# Residue swaps in a nanobody against a vacuolar protein sorting-associated protein 8 homolog

The target was the vacuolar protein sorting-associated protein 8 homolog of Ascaridoidea, named by orthology to a human protein.

Target sequence (possibly a single domain): MGCNKVHSETSRVSEYLQNLILEGNLNQFEASVVRIPIDRQDIHYVMTTCRANRLHDGIIYVYNKALSDYLSPLEEMFENLSGFVDGEVLSDCEIAQGNKLLLYLQCCLAGRAYPFGSLPDDLVDKIPLQTYRCLI

Starting nanobody (numbered sequentially along the chain): QVQLQESGGGLVQAGGSLRLSCAASGSISSIHEMGWYRQAPGKLRELVAAINKYLNTKYADSVKGRFTISRDNAKNTVYLQMNSLKAEDTAVYYCNAIEITTGGLSEYWGQGTQVTVSS

This is the structural model for those sequences.
Amino acid sequence: MGCNKVHSETSRVSEYLQNLILEGNLNQFEASVVRIPIDRQDIHYVMTTCRANRLHDGIIYVYNKALSDYLSPLEEMFENLSGFVDGEVLSDCEIAQGNKLLLYLQCCLAGRAYPFGSLPDDLVDKIPLQTYRCLI
Amino acid sequence: QVQLQESGGGLVQAGGSLRLSCAASGSISSIHEMGWYRQAPGKLRELVAAINKYLNTKYADSVKGRFTISRDNAKNTVYLQMNSLKAEDTAVYYCNAIEITTGGLSEYWGQGTQVTVSS
Repeated sequence: MGCNKVHSETSRVSEYLQNLILEGNLNQFEASVVRIPIDRQDIHYVMTTCRANRLHDGIIYVYNKALSDYLSPLEEMFENLSGFVDGEVLSDCEIAQGNKLLLYLQCCLAGRAYPFGSLPDDLVDKIPLQTYRCLI
Repeated sequence: QVQLQESGGGLVQAGGSLRLSCAASGSISSIHEMGWYRQAPGKLRELVAAINKYLNTKYADSVKGRFTISRDNAKNTVYLQMNSLKAEDTAVYYCNAIEITTGGLSEYWGQGTQVTVSS
């Protein structure tokens, strides 16, 4: 009788998150995503929704926590910035994206979690090296 | 889209070893992570091990030090080397793949392969 217990909790979390989207409350959706344990979330729905709504912290959270992938978010943020045209005034949104990239990069190089906290012990030394290699 | 074919399951004595294989085929360029889950009768499916495209791995606590996941990029195949097998490792083992695109994230599952550990 407990075989669907994890599934049931995931369904309730998914309903809550879906309702936030229906209400147009993107800020609370992203704040909830990064605070709810990843094993209680429907990562297909979460990633798809975060990409559609440009919710970068949500995207980072899924990569880092579900997939142990710290480099794909970095590559995506670099690709977004490389599209900026030289000499043009950056919008507030573009400046915020650049600041997020710098903070994320600092965390990866330092062997720390984004935006704060510790990486798992087996990754503390690996992620800085992998990040450095990504930059060159 | 992505098709996963497991092999290598079977019956083994406690303390023995098995090596599972999972070959991916189809539209595999967007595969981000591959791994293994297992499900014993009457229990929930649980993660065993996973490896991503950067070769970072994760393991369930119950298998750390005994199981090793690896990836052969040339064959688009992942392996699970299972050593020091115990009766509690008896389960159907499923290969899993996660595809990530600009449109989102999709999961794919194999048909499963039975691993039985006898005492």

All structures and outcomes below were predicted computationally, and none was tested by experiment.

## Round 1: Asn52Leu and Asn56Asp

The CDR2 swaps Asn52Leu and Asn56Asp gave a predicted loss, and the starting design remained the incumbent. Binder Asn52 had hydrogen-bonded to the backbone of target loop residues Leu67 and Ser68, while Asn56 had rested against target Leu123 and bonded to Gln130. The variant could not be placed reliably. Leucine's side chain forms no hydrogen bonds and aspartate's lacks the amide donor, so either could have been responsible.

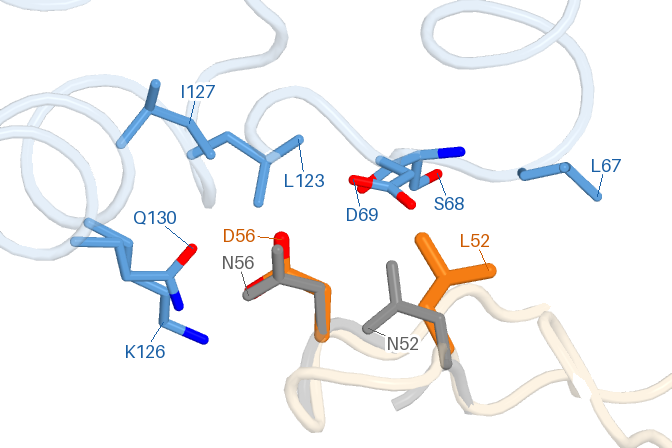
Asn52Leu and Asn56Asp overlaid on the earlier pose, with old side chains gray, new ones orange and target residues, including Leu67, Ser68, Leu123 and Gln130, blue. In every panel, a dashed line is a polar contact in that particular model; the text follows the consensus of the predictions, so the two can differ.

## Round 2: Gly103Thr

Gly103Thr, in CDR3, outperformed the incumbent in silico and was kept. The glycine had grazed target Thr48; the threonine lightly touched both Thr48 and Arg51, and the backbone of binder Thr102 gained a hydrogen bond to that arginine. Replacing a flexible glycine may have steadied the loop beside this target helix.

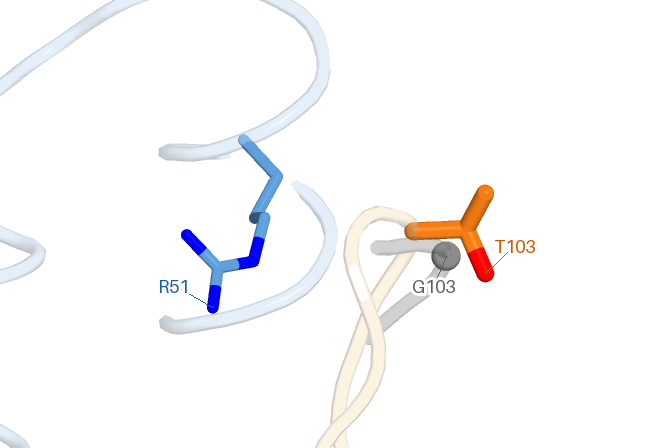
Gly103Thr beside target Arg51.

## Round 3: Ile100Arg and Leu105Asp

Ile100Arg with Leu105Asp was strongly disfavored by the calculation and was discarded. In CDR3, Ile100 had packed against target Met47, Tyr63 and Leu67. Binder Leu105 had covered target Ile43, His44 and Met47, its backbone bonding to His44. No dependable pose emerged, plausibly because charged groups are costly to bury against this largely nonpolar surface.

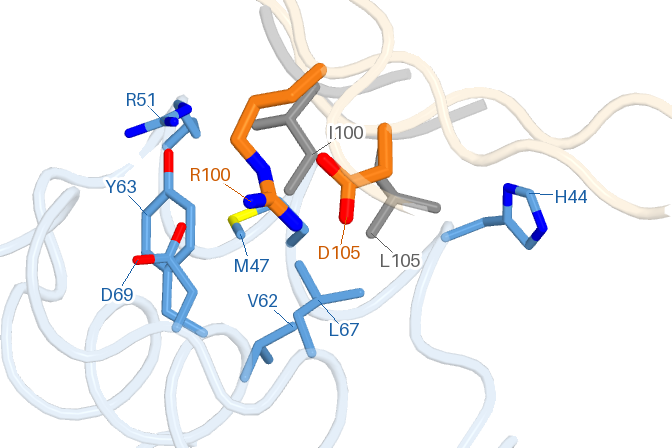
Ile100Arg and Leu105Asp overlaid on the earlier pose, near target His44, Met47, Tyr63 and Leu67.

## Round 4: Gly104Thr and Glu107Gln

With Gly104Thr and Glu107Gln, predicted binding was improved, and both CDR3 swaps joined the incumbent. Gly104 had only skimmed target Met47, Thr48 and Arg51, whereas Thr104 hydrogen-bonded to target His44 and Thr48 and packed against the latter. Gln107 brushed target Ile43, where the glutamate had made no lasting contact. Threonine's hydroxyl and methyl groups offered the likelier explanation, although neither swap was tested alone.

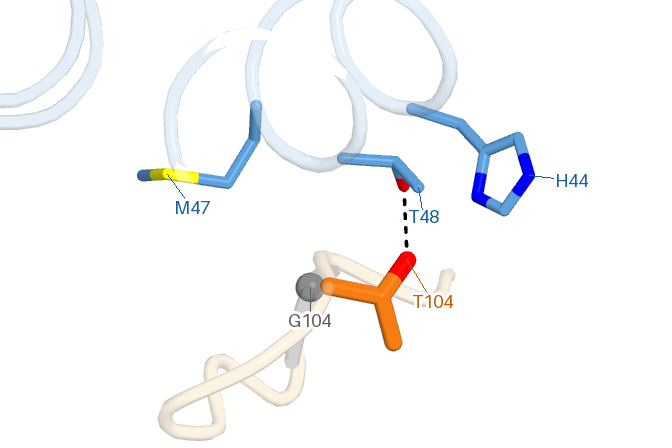
Gly104Thr beside target His44, Met47 and Thr48.

## Round 5: Asn56Ser and Thr102Ser

Asn56Ser and Thr102Ser produced a large predicted loss, leaving the incumbent in place. Binder Asn56 had linked the target's Ser68 backbone and Gln130 through hydrogen bonds while lying against Leu123. Binder Thr102 had by now only grazed target Arg51. The variant's placement was uncertain, but serine may have been too short to span the partners of position 56.

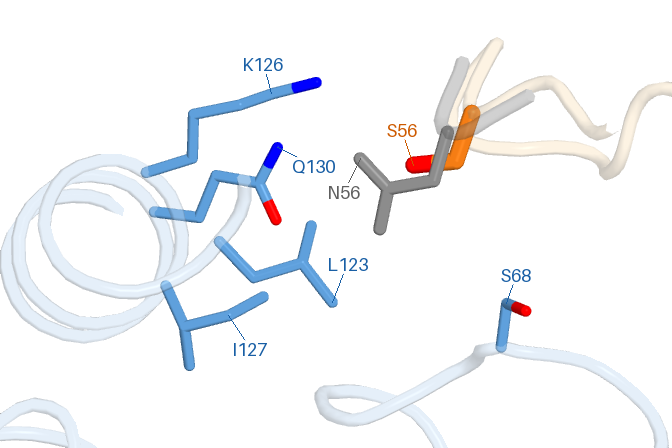
Asn56Ser among target Ser68, Leu123 and Gln130.

## Round 6: Tyr54Met and Thr103Tyr

The variant carrying Tyr54Met and Thr103Tyr underperformed badly in silico and was dropped. Tyr54, in CDR2, had lain against target Asp69 and Leu71 and hydrogen-bonded to Ser72 and Glu75. Binder Thr103 had made only glancing contacts. No convincing complex was obtained. Methionine lacks tyrosine's ring and hydroxyl, and a bulky residue at 103 might also have disturbed CDR3.

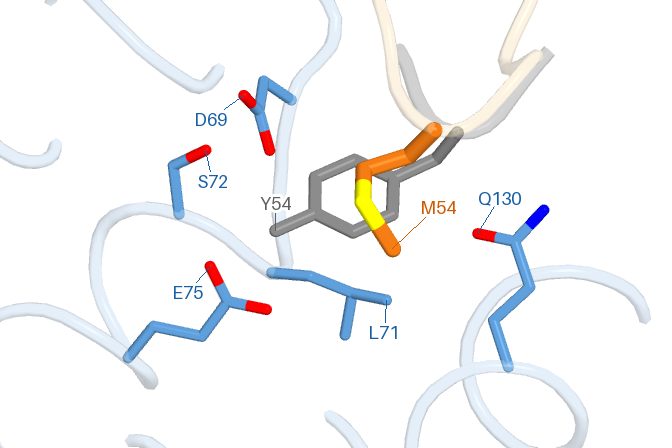
Tyr54Met near target Asp69, Leu71, Ser72 and Glu75.

## Round 7: Ile100Leu and Thr103Ala

Together, Ile100Leu and Thr103Ala were expected to hurt binding greatly, and neither was retained. Leu100 kept isoleucine's contact with target Tyr63 but lost Leu67, while Ala103 remained marginal. Elsewhere, binder Glu33 stopped packing against target Leu67, and binder Thr101 and Thr104 lost their hydrogen bonds to target Arg51 and His44, respectively. These scattered losses suggested that removing two β-branched side chains had altered how the loop sat.

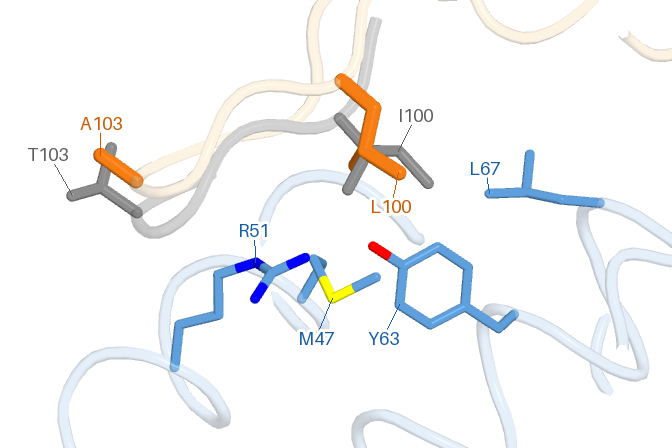
Ile100Leu and Thr103Ala with target Met47, Arg51, Tyr63 and Leu67.

## Round 8: Thr102Ile and Leu105Phe

Thr102Ile plus Leu105Phe sharply reduced predicted binding, so the incumbent stood. Binder Thr102 had scarcely met the target, whereas Leu105 had nestled against target Ile43, His44 and Met47. A phenyl ring may have been too large for that site, though the variant gave no trustworthy pose in which to check this.

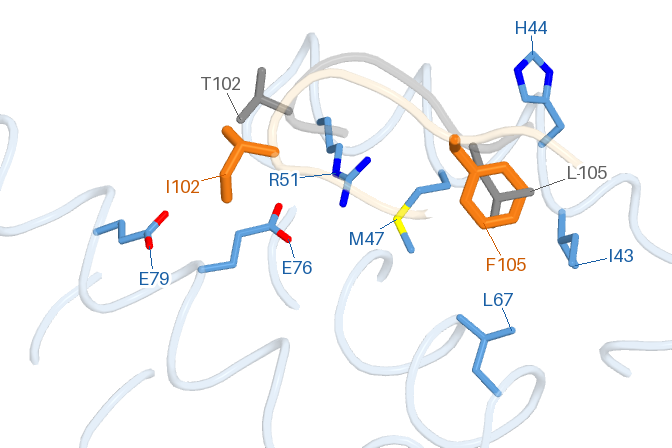
Thr102Ile and Leu105Phe with target Ile43, His44, Met47 and Arg51.

## Round 9: Asn56Asp and Ile100Leu

Pairing Asn56Asp with Ile100Leu led to a large predicted loss, and the pair was rejected. Binder Asn56 had engaged target Ser68, Leu123 and Gln130, and binder Ile100 had lain against target Tyr63 and Leu67; the new contacts could not be assigned. Each swap had already appeared in a losing pair, suggesting that similar size was not enough to replace the amide at 56 or the branching at 100.

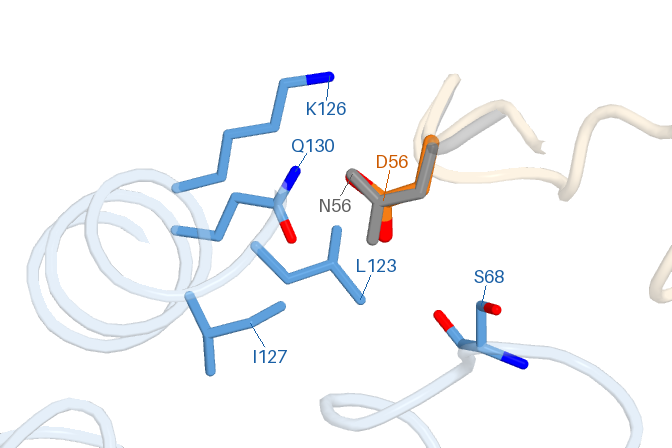
Asn56Asp overlaid on the earlier pose, near target Ser68, Leu123 and Gln130.

## Round 10: Ile100Ser and Thr104Trp

Ile100Ser and Thr104Trp were heavily disfavored by the calculation, and the incumbent was unchanged. The variant had no well-defined position on the target. Serine probably could not reproduce isoleucine's packing against target Tyr63 and Leu67, and tryptophan replaced a small hydrogen-bonding partner of target His44 and Thr48 with a much bulkier group.

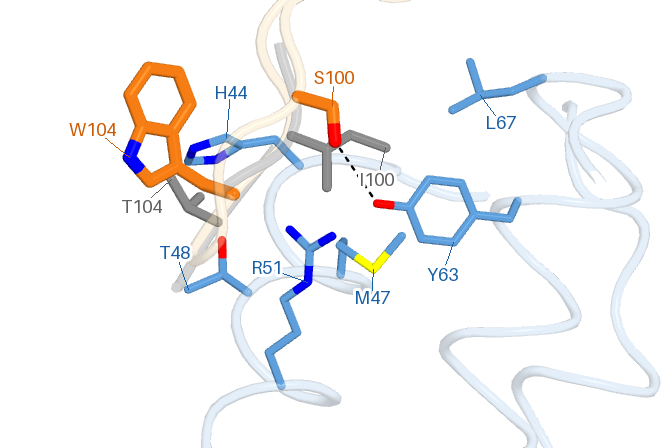
Ile100Ser and Thr104Trp with target His44, Thr48, Tyr63 and Leu67.

## Round 11: Leu55Glu and Thr102Arg

Leu55Glu and Thr102Arg yielded a predicted gain and were carried forward. Where Thr102 had merely brushed target Arg51, Arg102 packed against target Glu76, formed a salt bridge with Glu79 and hydrogen-bonded to Asn80. These contacts apparently outweighed the nearby positive charge of Arg51. Binder His32 also gained a hydrogen bond to target Ser72. Position 55, in CDR2, made no stable contact before or after, so the arginine seemed the likelier contributor.

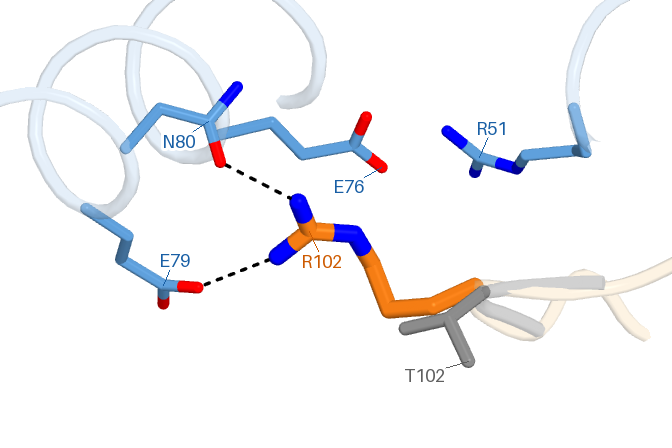
Thr102Arg among target Arg51, Glu76, Glu79 and Asn80.

## Round 12: Ser30Ile and His32Asn

The CDR1 swaps Ser30Ile and His32Asn were favored by the calculation and entered the incumbent. Asn32 traded histidine's hydrogen bond to target Ser72 for one to Asp69, along with packing against Leu67. Position 30 had no persistent contact in either form, and binder Thr104 lost its packing against target Thr48. The smaller amide may have suited the target loop, but the contacts did not settle the cause.

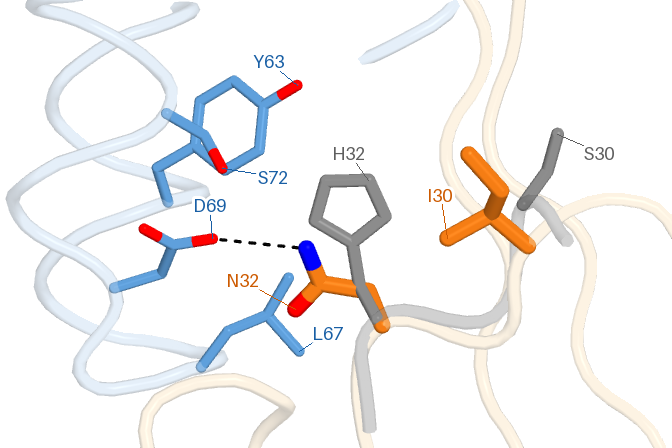
Ser30Ile and His32Asn with target Tyr63, Leu67, Asp69 and Ser72.

## Round 13: Ser29Phe and Ile31Leu

Ser29Phe and Ile31Leu, also in CDR1, were expected to help and were adopted. Neither position held a steady target contact before or after, and binder Asn32 lost its hydrogen bond to target Asp69. The contacts therefore did not explain the gain.

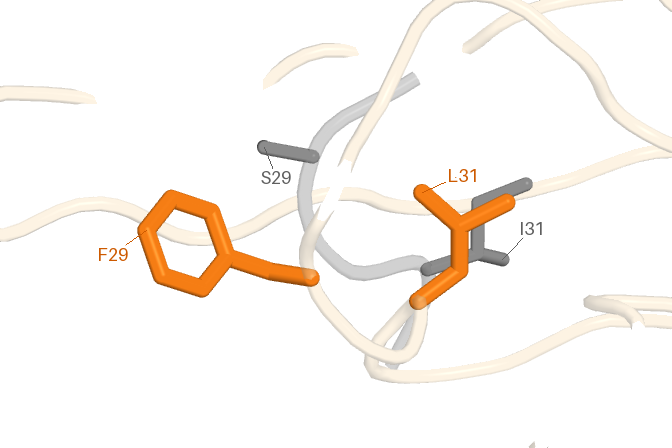
Ser29Phe and Ile31Leu, with no target residue close enough to draw.

## Round 14: Ile98Gln and Arg102Tyr

After Ile98Gln and Arg102Tyr, predicted binding was greatly reduced, and both were set aside. In CDR3, Ile98 had rested against target Leu67, and Arg102 had engaged target Glu76, Glu79 and Asn80. No reliable arrangement was found. Glutamine made a hydrophobic contact position polar and tyrosine could not keep the salt bridge, so either might have contributed.

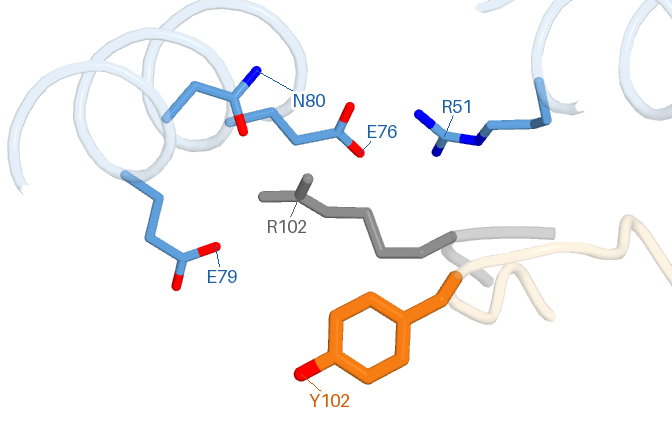
Arg102Tyr overlaid on the earlier pose, near target Arg51, Glu76, Glu79 and Asn80.

## Round 15: Thr101Leu and Gln107Met

Thr101Leu with Gln107Met underperformed the incumbent in silico and was not kept. In CDR3, Leu101 preserved the backbone hydrogen bond to target Arg51, and Met107 grazed target Ile43 as glutamine had. The unchanged contacts left the loss unexplained.

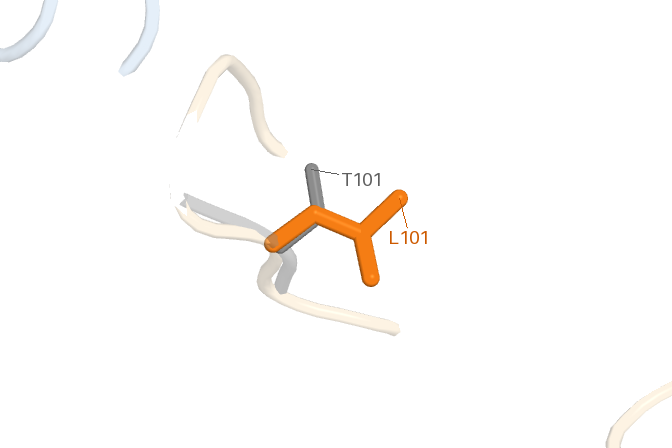
Thr101Leu, with no target residue near enough to show.

## The final design and the target's preferences

The incumbent from round 13 was the best design and far outperformed the start in silico, with a confidently predicted interface. It carried Ser29Phe, Ser30Ile, Ile31Leu, His32Asn, Leu55Glu, Thr102Arg, Gly103Thr, Gly104Thr and Glu107Gln.

Final sequence: QVQLQESGGGLVQAGGSLRLSCAASGSIFILNEMGWYRQAPGKLRELVAAINKYENTKYADSVKGRFTISRDNAKNTVYLQMNSLKAEDTAVYYCNAIEITRTTLSQYWGQGTQVTVSS

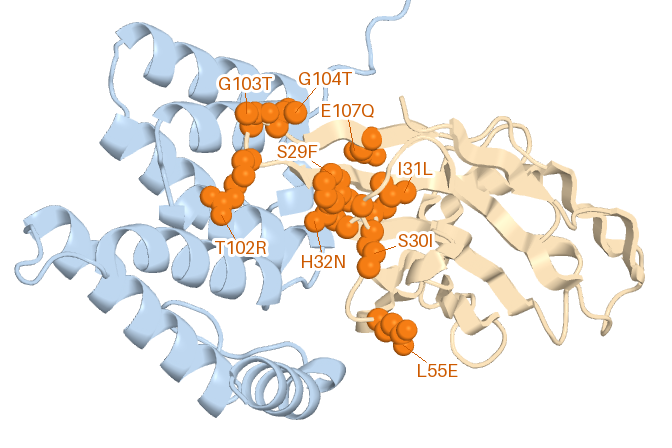
The final complex, with the target pale blue, the binder pale orange and side chains that differ from the start as orange spheres.

The predictions favored an aliphatic core in CDR3: Ile98 against target Leu67, Ile100 against target Met47, Tyr63 and Leu67, and Leu105 against target Ile43, His44 and Met47. Around it, they favored threonine over glycine at 103 and 104, the latter bonding to target Thr48, and a long, positive side chain at 102 reaching target Glu79. Binder residue 101 held target Arg51 through its backbone.

In CDR2, the predictions favored keeping the hydrogen-bonding side chains. Asn52, Asn56 and Lys58 bonded to the target backbone from Ala66 to Ser68, with Asn56 also reaching target Gln130, and Tyr54 combined packing against target Asp69 and Leu71 with a bond to Glu75. From CDR1, Glu33 added to the cover over target Leu67.

Disfavored designs put charged or polar residues in the aliphatic core, changed the branching at 100, placed aromatic residues at 102 to 105, or replaced Asn52, Tyr54 or Asn56. Only Gly103Thr was tested alone, so the other preferences were inferred from paired swaps.